LolA from Clostridiaceae is an outer membrane lipoprotein carrier protein, and the sequence used here may be just one domain of it. The binding site spans several strands, their neighbouring loops and some helical residues, mixing hydrophobic side chains with charged ones.

Target sequence: MTRFKKMKSYSCNVEYTIKNPRCTTVQKATLKSEGQGNIELKFDDGRIFKYSNKDIVLSNENTKEKFTLSKEFDKFYKLSFMENIRELLLLNGENMKVIYNKEKSLGYLEIEYQLYDNNKELNKCKLFINTENSIPVEMIIFDDTGEERIKVDYSNFVVSKLVR

Starting minibinder, 74 residues: MVERIYRILREELPPSFAIYSDEFTLRVIREEPDPDDPGVRYVYVRVLFENGRTIYIVVRVRGDDILYISLEED

Predicted structure:
């Protein structure tokens, strides 16, 4: 938990599994944060989202499209960012549910917390953190009926800078 | 312009809306010029998803170039 709370700069691979009433899709990306609200999400299909304090710049290496999006366009990618997770954990405070689990000699913290955007499809999160290194492993986002809508799998997580 | 907006929403932005449905239709509600920049117009679009969810977007355009896409919140 200490290292997780102090992360300032990091990179990782993320795999998003997204469910809607019709289908399930999988999207793979590299997530890189250099601090101060500058975050890059680069997808294997050529899409690059660059987040700043002001907006999101989308570019696509394959189609050559480039344009700017308002931050409200991102409904869920931002929920997977360490910066956003830390903010939500602070807002939840004592209302979050923390469970320690062991599975095949690996210890996980399971943290369950509410989302506050009044979105029926994005109601609640479960975050799984490896207790030995405080690195997130997986996040699951549930709708208001308790069904899984988004799963985020983290891998190759590297912390570049810690807040002191 | 509508066809390009549809393609962008479907092909470039589908993850942002994939939680609703990957089937949707568009309707241009209105277009209006930017009062301060006559080369720019705003295209207001209703996006209706198969699950009944509706979102509204505003597309800022100069000629054939899309400059900015924003979500209209109610």
């Amino acid at each position: 938990m200490t290292r997780f709370k102090k992360m300032k700069s990091y990179s990782c691979n993320v795999e998003y599994t997204i469910k809607n009433p019709r289908c399930t899709t999988v999207q793979k990306a590299t997530l890189k944060s250099e601090g101060q609200g500058n975050i890059e999400l680069k997808f294997d299909d050529g899409r690059i989202f660059k987040y700043s304090n002001k907006d999101i710049v989308l570019s696509n290496e394959n189609t050559k499209e480039k344009f700017t999006l308002s931050k409200e366009f991102d409904k869920f990618y931002k929920l997977s960012f360490m910066e956003n997770i830390r903010e939500l954990l602070l807002l939840n405070g004592e209302n979050m549910k923390v469970i320690y689990n062991k599975e095949k000699s690996l210890g996980y913290l399971e943290i369950e917390y509410q989302l506050y955007d009044n979105n029926k499809e994005l109601n609640k999160c479960k975050l799984f953190i490896n207790t030995e290194n405080s690195i997130p492993v997986e996040m699951i986002i549930f709708d208001d009926t308790g069904e899984e809508r988004i799963k985020v799998d983290y891998s190759n997580f590297v912390v570049s800078k810690l807040v002191r | 312009m509508v066809e390009r907006i549809y393609r962008i929403l479907r092909e470039e932005l589908p993850p942002s809306f994939a939680i609703y449905s990957d089937e949707f239709t568009l309707r241009v509600i209105r277009e209006e010029p930017d009062p301060d920049d006559p080369g720019v117009r705003y295209v207001y679009v209703r996006v209706l998803f198969e699950n009944g969810r509706t979102i509204y977007i505003v597309v800022r355009v100069r000629g054939d170039d899309i400059l900015y896409i924003s979500l209209e919140e109610d």

Every structure and effect described here is a prediction, with no binding measurements behind it.

The binder meets the target mainly through its first helix, its fourth strand and a few acidic loop residues. Each round mutates the best design so far and is compared with it, and mutations carry forward only if they improve on it.

## Round 1

Changing A to E at position 18 and D to E at position 22 leaves the ranking about level. Helix position 18 keeps its hydrogen bond to target N20, which uses the backbone and needs no particular side chain. In the loop, the longer E22 loses the salt bridge to target R22, perhaps tolerably because binder E23 and E50 also pair with that arginine.

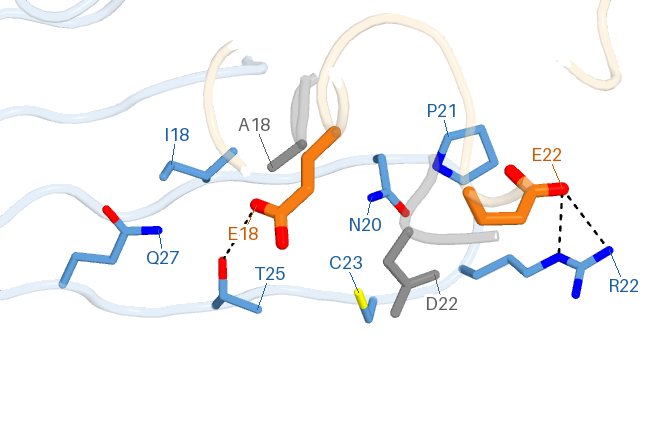
A to E at position 18 and D to E at position 22 near target N20 and R22, with old side chains gray, new ones orange and target residues blue, as in all close-ups. Each close-up shows one of several predicted models, with close polar atoms joined by dashes; the text follows the consensus of the predictions, so the two can differ.

## Round 2

With E to G at position 12, P to V at position 15 and E to D at position 23, the design scores about the same. In the helix, G12 gives up hydrogen bonds to target N60 and T63, and V15 only grazes target F76 and Y77, where proline packed. D23 keeps the salt bridge to target R22. The contacts do not explain why these losses cost so little.

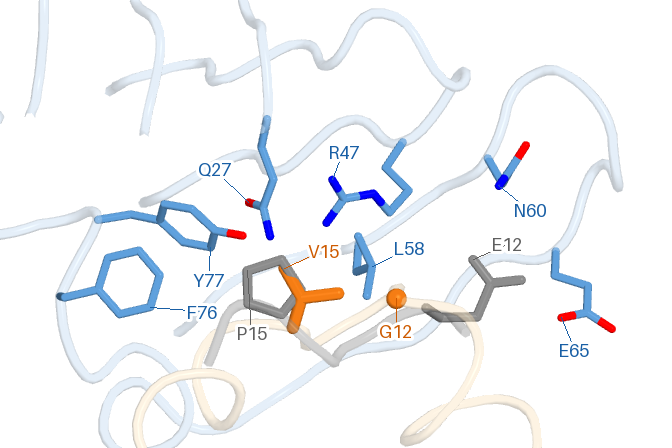
E to G at position 12 and P to V at position 15, with target N60, E65, F76 and Y77.

## Round 3

R to H at position 4 and L to N at position 13 make no real difference to the rank. The helix loses its salt bridge from position 4 to target E65, and polar N13 abandons leucine's packing against target F49, L58, L69 and F73. New contacts elsewhere, including a hydrogen bond from binder Y68 to target D55, may compensate.

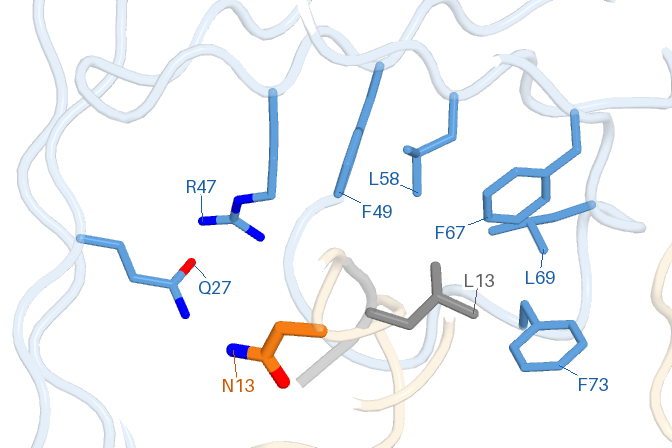
L to N at position 13, with target F49, L58, L69 and F73.

## Round 4

The ranking holds steady after S to D at position 16 and R to E at position 53. D16 trades a hydrogen bond to the backbone of target F73 for a place near the like-charged target D74. On the third strand, E53 now faces target E121 with the same charge, but finds a salt bridge to target K120 that may offset the repulsion.

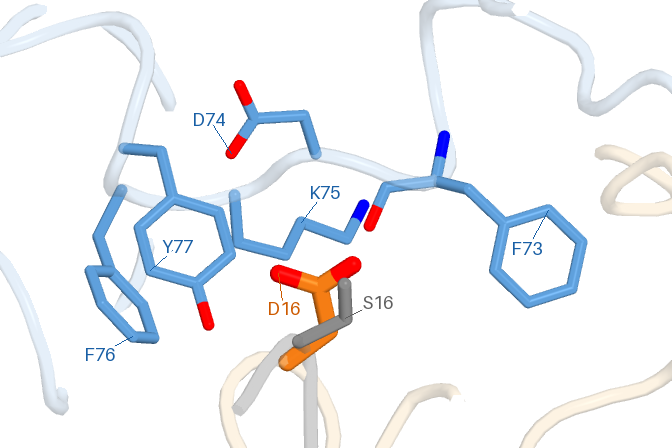
S to D at position 16, with target F73, D74 and Y77.

## Round 5

Together, E to R at position 23, E to T at position 50 and L to E at position 71 score on a par with the best design so far. Both loop mutations remove salt bridges to target R22, and R23 puts a positive charge beside it. On the fourth strand, E71 swaps contacts with target S70, E72 and F73 for a salt bridge to target K75. Gains and losses may cancel.

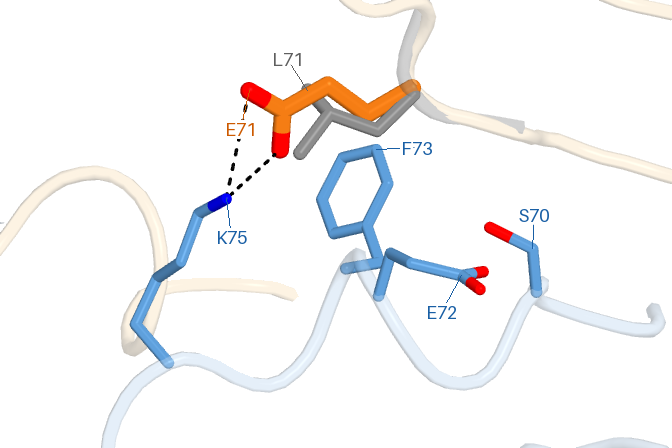
L to E at position 71, with target S70, E72, F73 and K75.

## Round 6

A to S at position 18 and L to Q at position 67 leave the rank essentially unchanged. S18 retains the backbone hydrogen bond to target N20. Q67, previously a marginal contact, pairs backbone to backbone with target T68. That bond also appeared in rounds 4 and 5 with leucine in place, so it does not require glutamine.

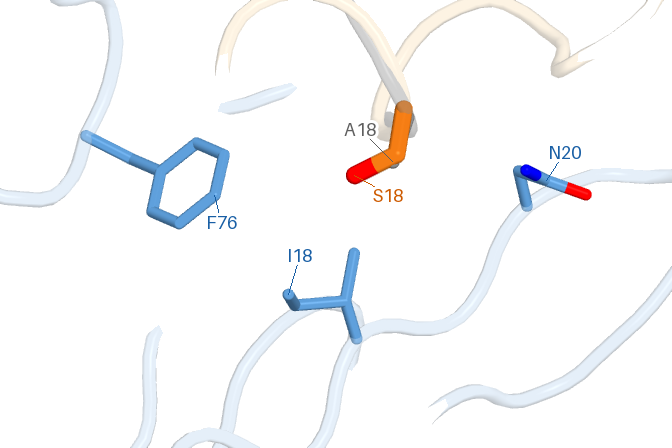
A to S at position 18, with target I18, N20 and F76.

## Round 7

S to A at position 70 with E to D at position 73 also scores about level. Either residue at strand position 70 only brushes target S70 and F73. The shorter D73 loses the loop's salt bridge to target K75, suggesting that this pair is dispensable.

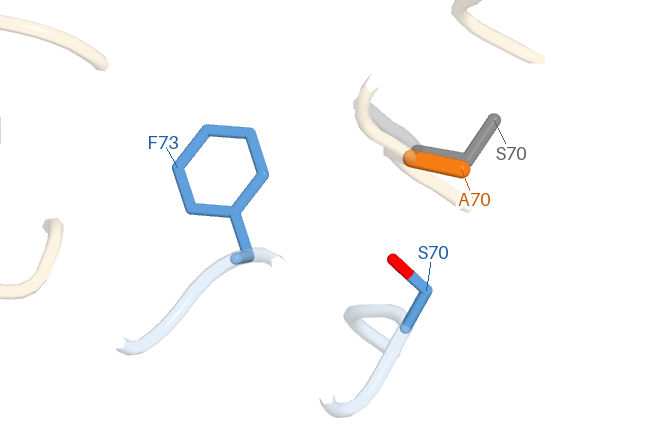
S to A at position 70, with target S70 and F73.

## Round 8

I to V at position 19, E to M at position 23 and Y to P at position 68 give a design that ranks lower. It cannot be placed reliably on the target, so its contacts are unknown. Previously, I19 packed against target F76, E121, L122 and I150, E23 paired with target R22, and Y68 lay along target T68 to S70. Proline may distort the binder's pairing strand, but a smaller residue at 19 could matter too.

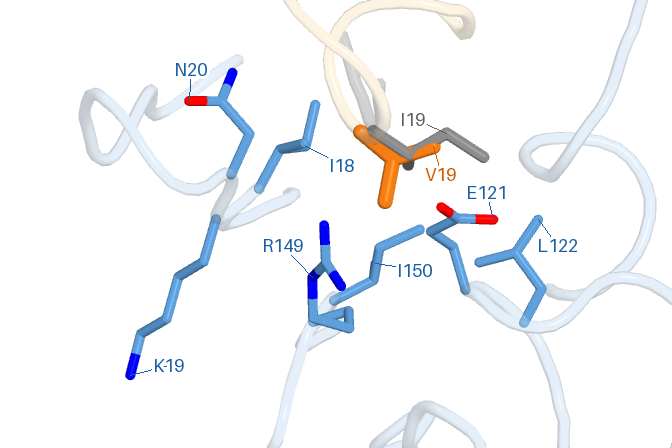
I to V at position 19, with target E121, L122, R149 and I150.

## Round 9

The rank barely moves with E to N at position 12, A to H at position 18 and E to R at position 23. N12 keeps the hydrogen bond to target N60, loses the one to target T63, and contacts target R47 and L58. H18 preserves the backbone bond to target N20. R23 again replaces a salt bridge with a like charge beside target R22, at no evident net cost.

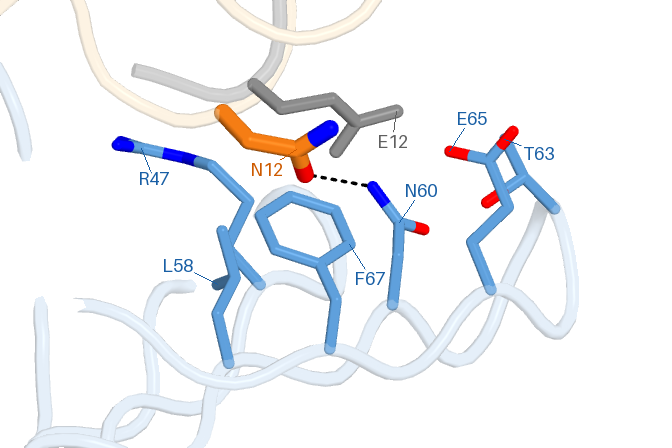
E to N at position 12, with target R47, L58, N60 and T63.

## Round 10

After I to P at position 8, D to E at position 22 and E to R at position 73, the design scores far below the best design so far. No dependable binding arrangement emerges. I8 had packed on target F67, while D22 and E73 paired with target R22 and K75. Since E22 was tolerated in round 1, the likelier culprits are a proline disrupting the helix or R73 repelling target K75.

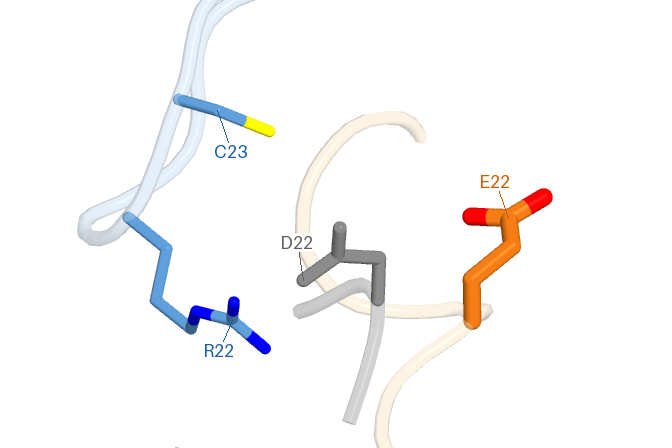
D to E at position 22, laid onto the earlier design's pose, with target R22 and C23.

## Round 11

I to V at position 66 and Y to R at position 68 rank higher, and both carry forward. V66 packs on target F67, which isoleucine hardly reached. R68 keeps tyrosine's packing against target T68 and S70 and adds a salt bridge to target D55, while binder L67 pairs with the backbone of target T68. The fourth strand appears better seated, though neither mutation can take sole credit.

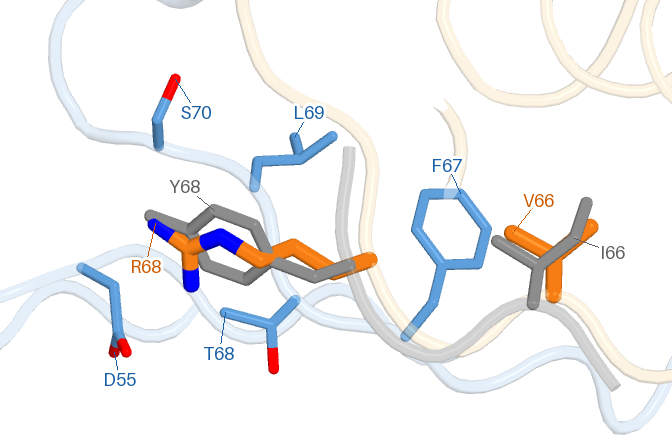
Y to R at position 68 and I to V at position 66, with target D55, F67, T68 and S70.

## Round 12

V to L at position 66 with R to Y at position 68 scores below the best design so far. L66 slips out of close contact with target F67. Y68 packs only on target T68 and, being uncharged, cannot form the salt bridge to target D55. Losing both features supports the reading of round 11, still without separating them.

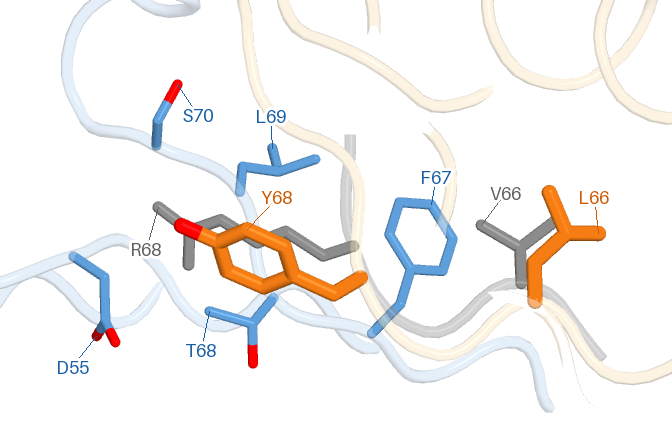
R to Y at position 68 and V to L at position 66, with target D55, F67 and T68.

## Round 13

With E to N at position 12 and P to E at position 14, the design ranks higher and becomes the best design so far. N12 retains contacts with target R47, L58 and N60 but drops those with target T63 and E65. E14 makes no stable contact, and proline made only faint ones, so new contacts do not explain the gain. Removing an acid near target E65 or a proline from the helix might help, although N12 brought no net gain in round 9's combination.

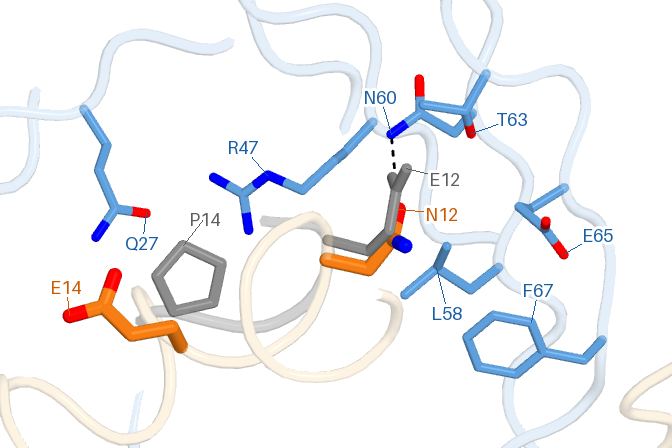
E to N at position 12 and P to E at position 14, with target Q27, R47, N60 and E65.

## Round 14

E to D at position 11 and I to Q at position 19 rank lower. Helix position 11 stays on the fringe of the interface. Q19, however, packs only on target E121, forfeiting isoleucine's contacts with target F76, L122 and I150 and its backbone bond to target R149. A polar amide is probably a poor match for this hydrophobic patch.

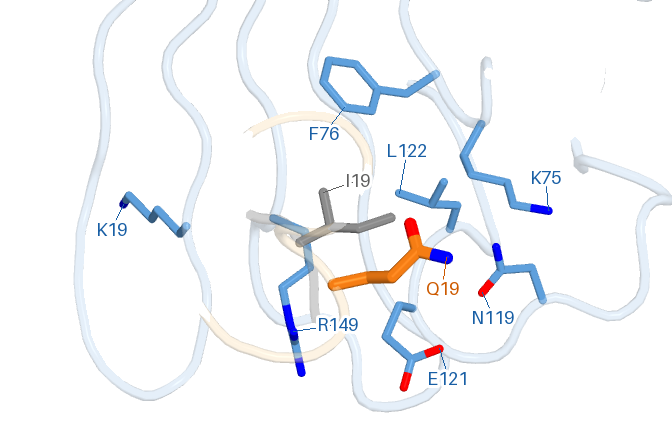
I to Q at position 19, with target F76, E121, L122 and R149.

## Round 15

A design carrying L to F at position 13 and Y to E at position 20 scores below the best design so far. F13 reaches target F49 and L58 and keeps target L69, but loses target F73. E20 still packs on target E121, now with a like charge. Binder A18 also loses its bond to target N20, so a shifted helix, charge repulsion or both may be responsible.

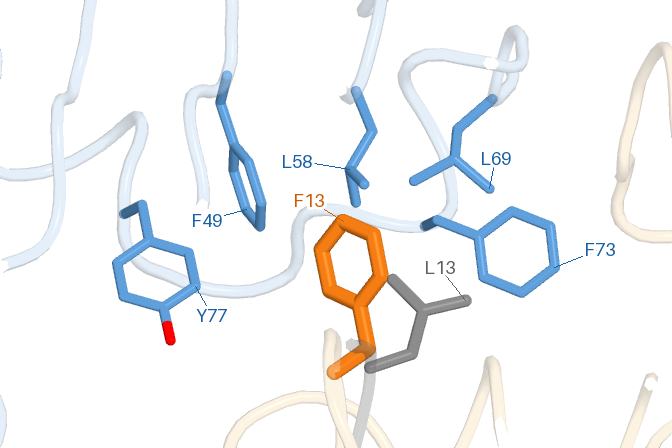
L to F at position 13, with target F49, L58, L69 and F73.

## Round 16

S to L at position 16, A to F at position 18 and L to E at position 71 rank higher, and all three are kept. L16 packs on target F49 and Y77, where serine made little contact. F18 keeps the backbone bond to target N20 and spreads over target I18, N20, C23, T24 and T25. E71 loses its bond to target S70 but keeps target F73 and pairs with target K75. The added hydrophobic burial is a plausible cause, though no mutation is tested alone.

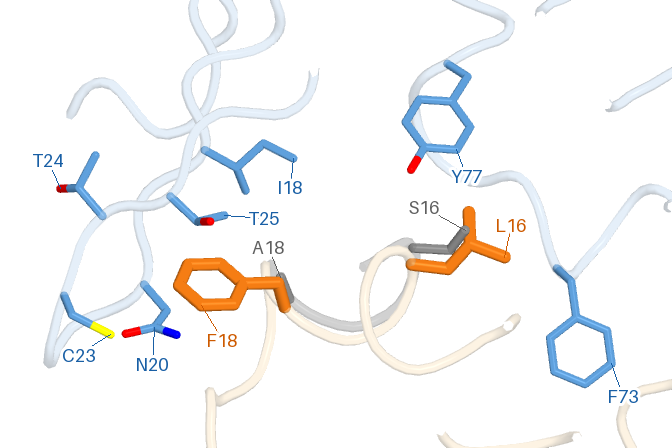
A to F at position 18 and S to L at position 16, with target I18, C23, T25 and Y77.

## Round 17

E to H at position 11 and L to P at position 16 score far below the best design so far. H11 is as peripheral as the glutamate it replaces. P16 keeps target Y77 but loses target F49, and further along the helix, binder R4 and I8 let go of target E65. Proline lacks a backbone amide hydrogen and may distort this stretch.

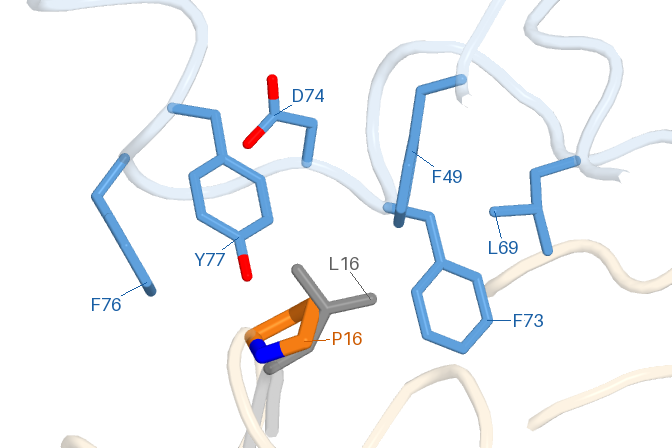
L to P at position 16, with target F49, F73 and Y77.

## The resulting design

The best overall is the round 16 design, combining the mutations of rounds 11, 13 and 16. It ranks far higher than the start, and its interface is predicted with confidence.

Final sequence: MVERIYRILRENLEPLFFIYSDEFTLRVIREEPDPDDPGVRYVYVRVLFENGRTIYIVVRVRGDDVLRISEEED

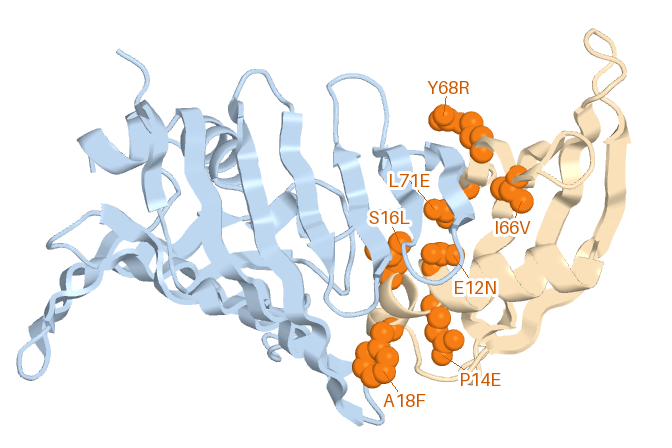
The whole final complex, with the target pale blue, the binder pale orange and side chains that differ from the start as orange spheres.

## What this target wants

The predictions favor a hydrophobic face on the binder's first helix: leucine at 16 against target F49 and Y77, phenylalanine at 18 over target I18 and C23 to T25, and isoleucine at 19 against target F76, L122 and I150. Binder L13, F17, I57 and I69 gather around target F73, while a neutral N12 hydrogen-bonds to target N60.

They also favor a fourth strand paired with the backbone of target T68 and S70, with valine at 66 on target F67 and arginine at 68 reaching target D55. Binder E71 complements target K75, whereas individual salt bridges to target R22 appear expendable.

The predictions argue against introducing proline at binder positions 8, 16 or 68, a polar residue at 19, or phenylalanine at 13 together with an acid at 20. Because every round combines mutations, these preferences for single positions remain inferences.